The target is a bacterial nucleotidyltransferase family protein: MNLMKILQNKKEEILSIAQSHGAISLRLFGSLARGDDHPESDIDFLVEMEPGRSLLDLIAMKHEIEDLIHKKVDVLTEQALSPYIRKDVLRDSIAL

The starting binder is an antibody Fv: VH: EVKLVESEGGLVQPGSSMKFSCTASGFMFKVQDMAWVRQVPGKGLEWVANIGGLSGDTDYLDSLKSRFIISRDNAKNILYLQMSSLKSEDTATYYCARLSVSGALQYWGQGTTLTVSS VL: DIVMTQSQKFMSTSVGDRVSVTCKASQNIDDDLAWYQQKPGQSPKALIYSASERFSGVPDRFTGSGSGTDFTLTINNVQSEDLAYFCQQSYDTKLTFGGGTKLEIK

Computed backbone of the complex, before any changes:
């Protein structure tokens, strides 16, 4: 089963994990969002967090999503993106 | 640490009902799919039923659909198996297991034994 | 239903040997296959998912291979324990298991 299929099958679960850790929104970016992923690709999530959340929430979100789907996941906020790529990432990102 | 603990088994007569529970800890239970699998003496492993995490969607071994109900309480982190109209062929060790997206049963409880005998 | 066949119910071997446990599906199941180890009196332990992927903590002496209908669990450096191995398909939502292969250690 390809990466996008896994994400669609577990969409509600992934959103529930993210929301339990304070996510307001969750988007895909990187190779999966562009459609040039391969089986070993990381799954890159761009997240907007409610005020007062910490790095511990992002770490927990990452680990719980990885535990659910058995794929390596990165979870980043917009501010964690390099200024040099931020515009391109935001343009290419897609809603989960 | 992922931990799955089944309730105590028992000896019951044919036609009886019994309900197993499985208490889960160490992971976010409500998002994980769960299953019951039994091991029948002399016949190996047999999948009984599974239940989706948030969806609650269920599926059963066809021969058990009319007699067995899988359910879950996501607030208490408990998986259930309600068994009715029990027959001698239901004698087995029953395992609670966590079902991964790969379809593998990644974590298993210690098992609980049901004996159906007159 | 998809029938999973482990044709060898018992295999004699010695500590340190390399053994291959086979599993055949009654139809194509792609790589939707898992392997389990079970010690006497214990619950099964998951070894392999997706035909060839080891779960965390599983030693690399366990190697899964195959796709389609024919699958193999290769066990290098067999340990001195009396163990059973089962395959399981998940291509269908109705999961089915092989009958198991028990290693008899001399």
């Amino acid at each position: 089963m390809n990466l996008m299929k896994i994400l669609q099958n577990k969409k509600e679960e992934i959103l529930s994990i993210a929301q339990s850790h304070g996510a307001i929104s969750l988007r895909l970016f990187g190779s999966l969002a562009r459609g040039d992923d391969h089986p070993e690709s990381d799954i890159d999530f761009l997240v907007e967090m409610e005020p007062g959340r910490s790095l511990l929430d992002l770490i927990a979100m990452k680990h719980e999503i990885e535990d659910l789907i058995h794929k390596k996941v990165d979870v980043l906020t917009e501010q964690a993106l390099s200024p040099y790529i931020r515009k391109d990432v935001l343009r290419d990102s897609i809603a989960l | 640490e992922v931990k799955l603990v089944e309730s105590e088994g028992g000896l019951v007569q044919p036609g009886s009902s019994m309900k197993f529970s499985c208490t889960a800890s160490g992971f976010m239970f409500k998002v994980q799919d769960m299953a019951w699998v039994r091991q029948v003496p002399g016949k190996g492993l047999e999948w009984v039923a599974n239940i989706g995490g948030l969806s609650g969607d269920t599926d059963y071994l066809d021969s058990l659909k009319s007699r067995f109900i899988i359910s879950r309480d996501n607030a208490k982190n408990i998986l259930y198996l309600q068994m009715s109209s029990l027959k001698s062929e239901d004698t087995a060790t029953y395992y609670c297991a966590r079902l991964s997206v790969s379809g593998a049963l990644q974590y298993w409880g210690q098992g609980t034994t049901l004996t159906v005998s007159s | 239903d998809i029938v999973m066949t482990q044709s060898q119910k018992f295999m004699s071997t010695s500590v340190g040997d390399r053994v291959s446990v086979t599993c055949k599906a009654s139809q194509n199941i792609d790589d939707d296959l898992a392997w389990y180890q079970q010690k006497p009196g214990q619950s099964p332990k998951a070894l392999i998912y997706s035909a060839s992927e080891r779960f965390s903590g599983v030693p690399d002496r366990f190697t899964g291979s195959g796709s389609g209908t024919d699958f193999t669990l290769t066990i290098n450096n067999v340990q001195s324990e009396d163990l059973a191995y089962f395959c399981q398909q998940s291509y269908d939502t109705k999961l089915t298991f092989g009958g198991g292969t028990k290693l008899e250690i001399k």

Numbering runs sequentially along each chain. The site is mostly helical, with target K10, E12, E13 and I17 in one stretch and target D67, I69 and the loop residue H70 in another. All three heavy-chain CDRs touch it, and heavy-chain D33 and R98 form salt bridges with target K10 and D67, respectively.

Every structure and binding effect here is computed, not measured. Each variant is compared with the template, the best design so far.

Would you rate heavy-chain Q32->Y, in CDR-H1, as positive, negative or null for affinity?

Prediction: Positive, most likely. Tyrosine keeps the hydrogen bond that glutamine makes to target D67, adds one to the backbone of target L68 and rests its ring against that leucine. Heavy-chain V101 and light-chain F55 also pick up target H70. Y32 enters the template.

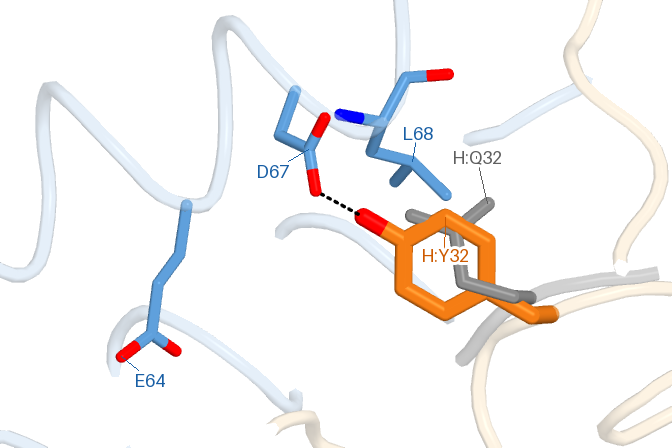
Heavy-chain Q32->Y near target E64, D67 and L68, with the old side chain gray, the new one orange and target residues blue. Here and below, any dashes link polar atoms that lie close in one sampled model; the text counts only contacts that most of the models share.

Is the variant with heavy-chain Y32->W and L105->F worth pursuing for binding?

Prediction: No, it likely binds far worse. In the template, Y32 hydrogen-bonds to target D67 and L68, while L105 in CDR-H3 has no lasting contact with the target. The variant cannot be placed reliably, so neither enlargement can be singled out.

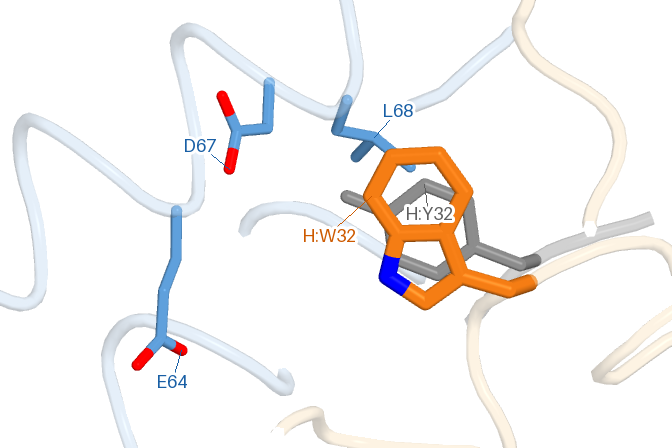
Heavy-chain Y32->W beside target E64, D67 and L68.

What would you expect from heavy-chain L54->N, in CDR-H2?

Prediction: Expect much weaker binding. Leucine lies against target E12 and E13, whereas the asparagine variant finds no dependable pose. A short polar side chain may be a poor partner for the nonpolar stems of those glutamates.

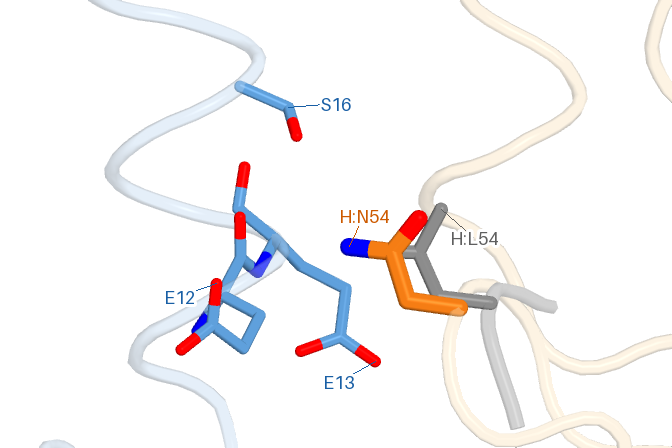
Heavy-chain L54->N beside target E12, E13 and S16.

Does heavy-chain S102->F, in CDR-H3, damage the interface?

Prediction: No, it likely benefits binding. Serine only grazes target H70, while phenylalanine covers both H70 and target I6. The added burial seems to outweigh the loss of the heavy-chain Y32 and R98 bonds to target D67, and of the heavy-chain V101 contact with H70. F102 is kept.

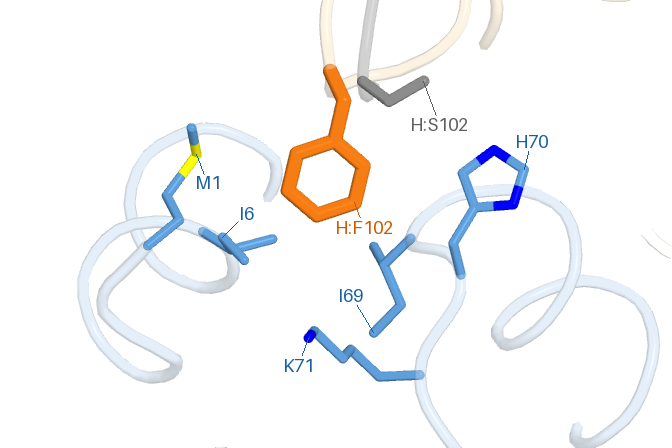
Heavy-chain S102->F among target M1, I6, I69, H70 and K71.

Are heavy-chain Y32->H and Q106->E together positive, negative or null for affinity?

Prediction: Positive, most likely. Histidine gives up the backbone hydrogen bond to target L68 but nestles against both D67 and L68. In CDR-H3, glutamate hydrogen-bonds to target H70, which glutamine by now only brushes. Heavy-chain R98 regains its salt bridge, although light-chain Y49 leaves H70. Both edits carry forward, their separate contributions unknown.

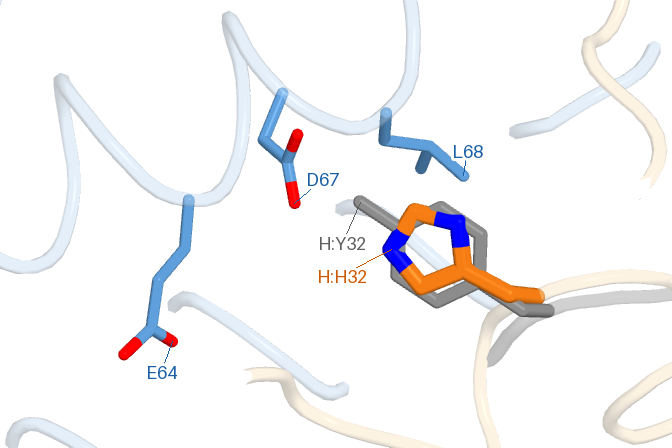
Heavy-chain Y32->H beside target E64, D67 and L68.

Is a variant carrying heavy-chain L54->H and V101->H worth pursuing?

Prediction: No, its computed binding is far worse. L54 sits against target E12 and E13, and V101 in CDR-H3 against target K10 and I69. With two histidines, no credible pose emerges. Either polar ring might spoil a nonpolar contact.

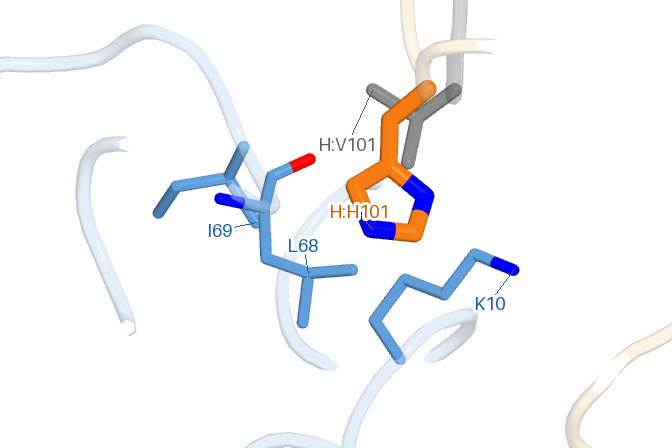
Heavy-chain V101->H laid onto the template's pose, near target K10, L68 and I69.

What would you expect if heavy-chain R98->N were applied in CDR-H3?

Prediction: Expect much weaker binding. The salt bridge to target D67 disappears, and asparagine finds no stable partner on the target. It probably lacks both the reach and the charge this position needs.

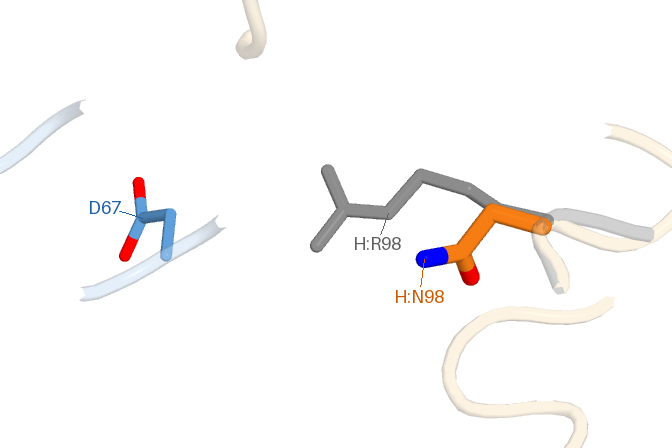
Heavy-chain R98->N with target D67.

Would heavy-chain M28->R, in CDR-H1, harm the interface?

Prediction: No, binding likely improves. Methionine leans on target I17, whereas arginine hydrogen-bonds to target S20 and H21 and forms a salt bridge with target E64. Its long, positive side chain appears well suited to this polar patch. R28 joins the template.

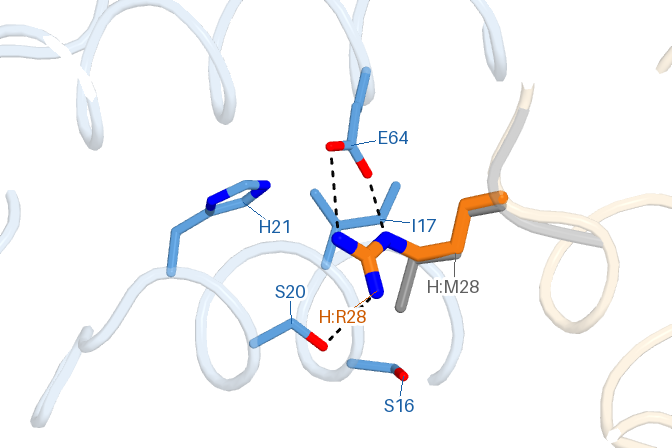
Heavy-chain M28->R among target S16, I17, S20, H21 and E64.

How would you rate heavy-chain S100->N with E106->S, both in CDR-H3, for affinity?

Prediction: Negative, most likely. N100 meets target H70 more fully than serine does, and light-chain Y49 returns to it, but S106 loses the glutamate's hydrogen bond to H70. The extra packing may not repay that loss, though the edits are not tested separately.

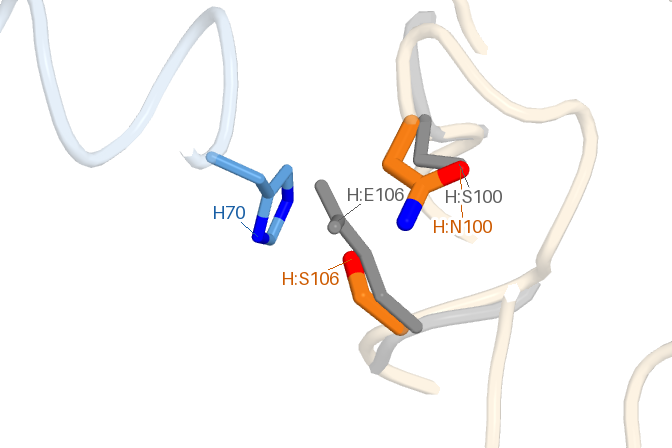
Heavy-chain S100->N and E106->S around target H70.

Is the CDR-H1 variant with heavy-chain F27->N and H32->Y worth pursuing?

Prediction: No, it is expected to bind far worse. Position 27 trades a glancing touch on target D67 for a hydrogen bond to target E64, and heavy-chain R28 and V31 gain contacts too. However, Y32 holds target L68 without D67, and heavy-chain R98 loses its salt bridge. Letting go of D67 plausibly outweighs all the gains.

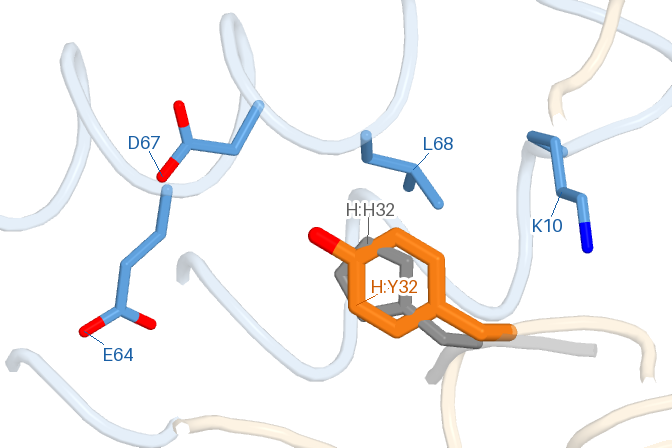
Heavy-chain H32->Y near target K10, E64, D67 and L68.

What would you expect from heavy-chain L54->M combined with light-chain F55->V, in CDR-L2?

Prediction: Expect roughly unchanged binding. Methionine keeps leucine's contacts with target E12 and E13 and adds S16, while valine loses phenylalanine's hold on target H70. A gain and a loss may cancel, or both may be small. Neither edit is kept.

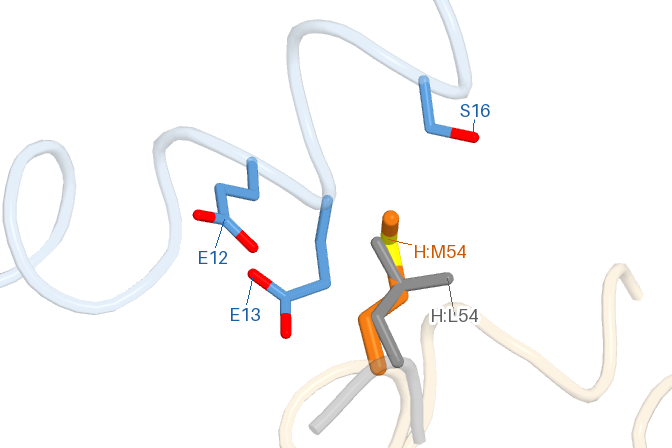
Heavy-chain L54->M beside target E12, E13 and S16.

Can you tell whether heavy-chain L54->Q damages the interface?

Prediction: Yes, binding likely suffers greatly. Glutamine still touches target E13 but drops leucine's contact with E12. As with asparagine, an amide seems a poor substitute for hydrocarbon here, even beside charged residues.

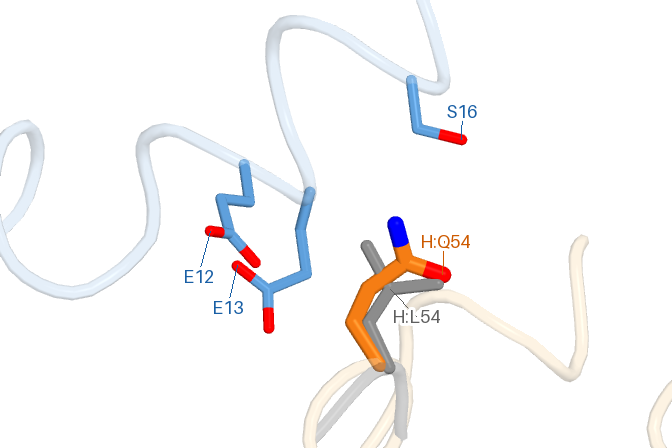
Heavy-chain L54->Q beside target E12, E13 and S16.

Is light-chain F55->W positive, negative or null for affinity?

Prediction: Positive, most likely. Both rings lie against target H70, and the broader indole may cover it better. The gain comes even though heavy-chain F102 slips off target I6. W55 carries forward.

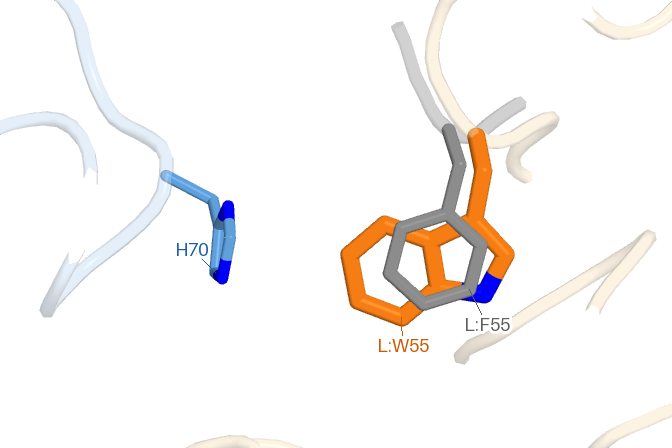
Light-chain F55->W with target H70.

Is the heavy-chain R98->E variant worth pursuing for binding?

Prediction: No, its modelled binding is far worse. Glutamate cannot replace arginine's salt bridge to target D67 and may be repelled by that aspartate. Added packing between heavy-chain R28 and target E64 does not compensate.

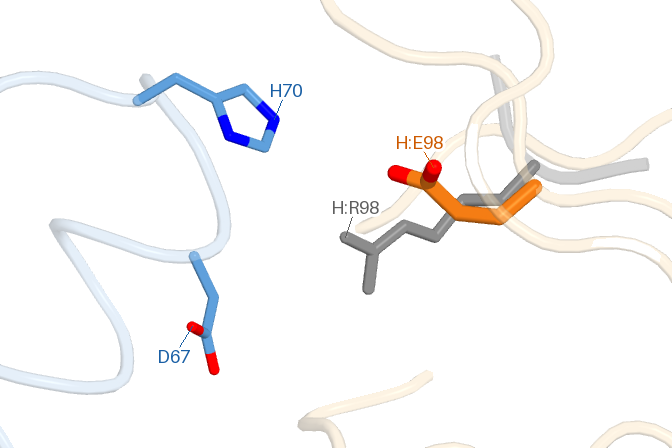
Heavy-chain R98->E near target D67 and H70.

What would you expect if heavy-chain L54->I were applied?

Prediction: Expect about the same binding. Isoleucine meets target E12 and E13 as leucine does, which suggests that nonpolar character matters more than exact branching. The template keeps leucine.

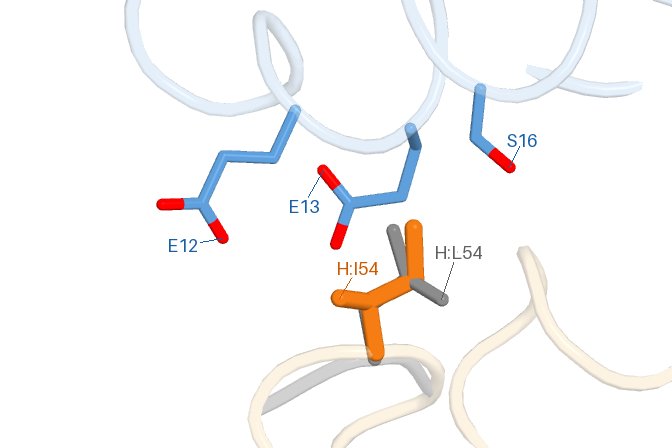
Heavy-chain L54->I beside target E12, E13 and S16.

Do heavy-chain H32->W and light-chain W55->F together damage the interface?

Prediction: Yes, binding likely suffers badly. Position 32 still touches target D67 and L68, and position 55 still touches target H70, so the contacts do not explain the drop. Undoing the earlier light-chain gain probably accounts for part of it, and tryptophan may be too bulky at heavy-chain 32.

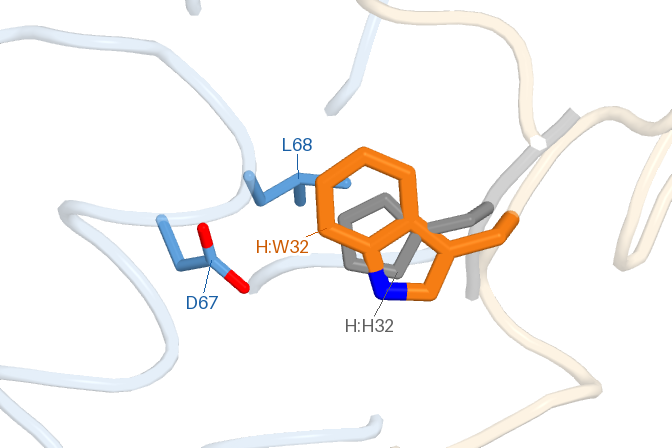
Heavy-chain H32->W beside target D67 and L68.

Would you rate heavy-chain F27->K as positive, negative or null for affinity?

Prediction: Strongly negative, most likely. Phenylalanine only skims target D67 and lysine makes no persistent contact, so direct interactions explain little. The ring may instead support the shape of CDR-H1, which would also fit the poor result of the variant containing F27->N.

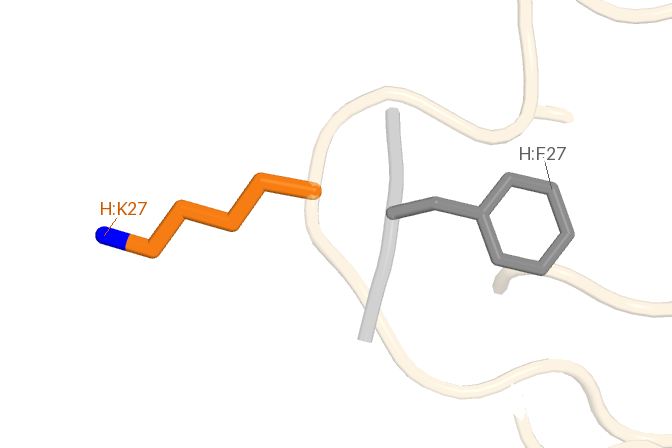
Heavy-chain F27->K, with the template laid onto the variant's pose and no target residue close enough to draw.

The best design overall carries heavy-chain M28->R, Q32->H, S102->F and Q106->E, plus light-chain F55->W. Its interface is modelled with confidence, and it is predicted to bind far better than the start.

Its sequence is: VH: EVKLVESEGGLVQPGSSMKFSCTASGFRFKVHDMAWVRQVPGKGLEWVANIGGLSGDTDYLDSLKSRFIISRDNAKNILYLQMSSLKSEDTATYYCARLSVFGALEYWGQGTTLTVSS VL: DIVMTQSQKFMSTSVGDRVSVTCKASQNIDDDLAWYQQKPGQSPKALIYSASERWSGVPDRFTGSGSGTDFTLTINNVQSEDLAYFCQQSYDTKLTFGGGTKLEIK

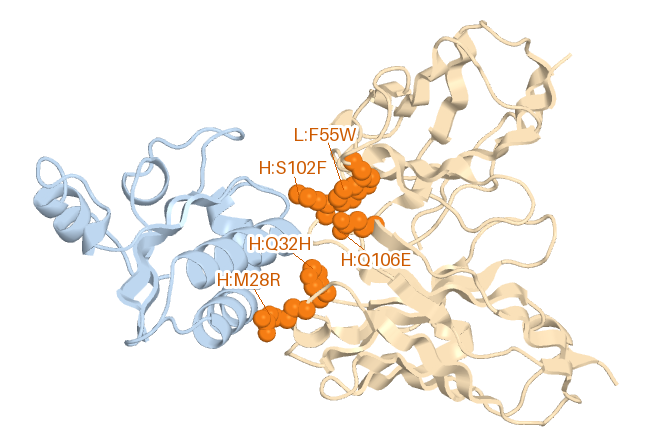
The final complex, with the target pale blue, the binder pale orange and side chains that differ from the start as orange spheres.

Against this target, the predictions favor charge pairing supported by close packing. Heavy-chain R98 pairs with target D67, and heavy-chain R28 reaches target E64, S20 and H21. Heavy-chain D33 pairs with target K10, though it is never varied. Around target H70, the preference is for aromatic rings at heavy-chain 102 and light-chain 55, apparently helped by a hydrogen-bonding glutamate at heavy-chain 106. A moderate ring, histidine or tyrosine, suits heavy-chain 32 against target L68, and a nonpolar residue such as leucine or isoleucine suits heavy-chain 54 against target E12 and E13. Heavy-chain V31 and V101 supply further packing.

The predictions argue against polar side chains at heavy-chain 54, against replacing heavy-chain R98 or F27 and, less certainly, against tryptophan at heavy-chain 32.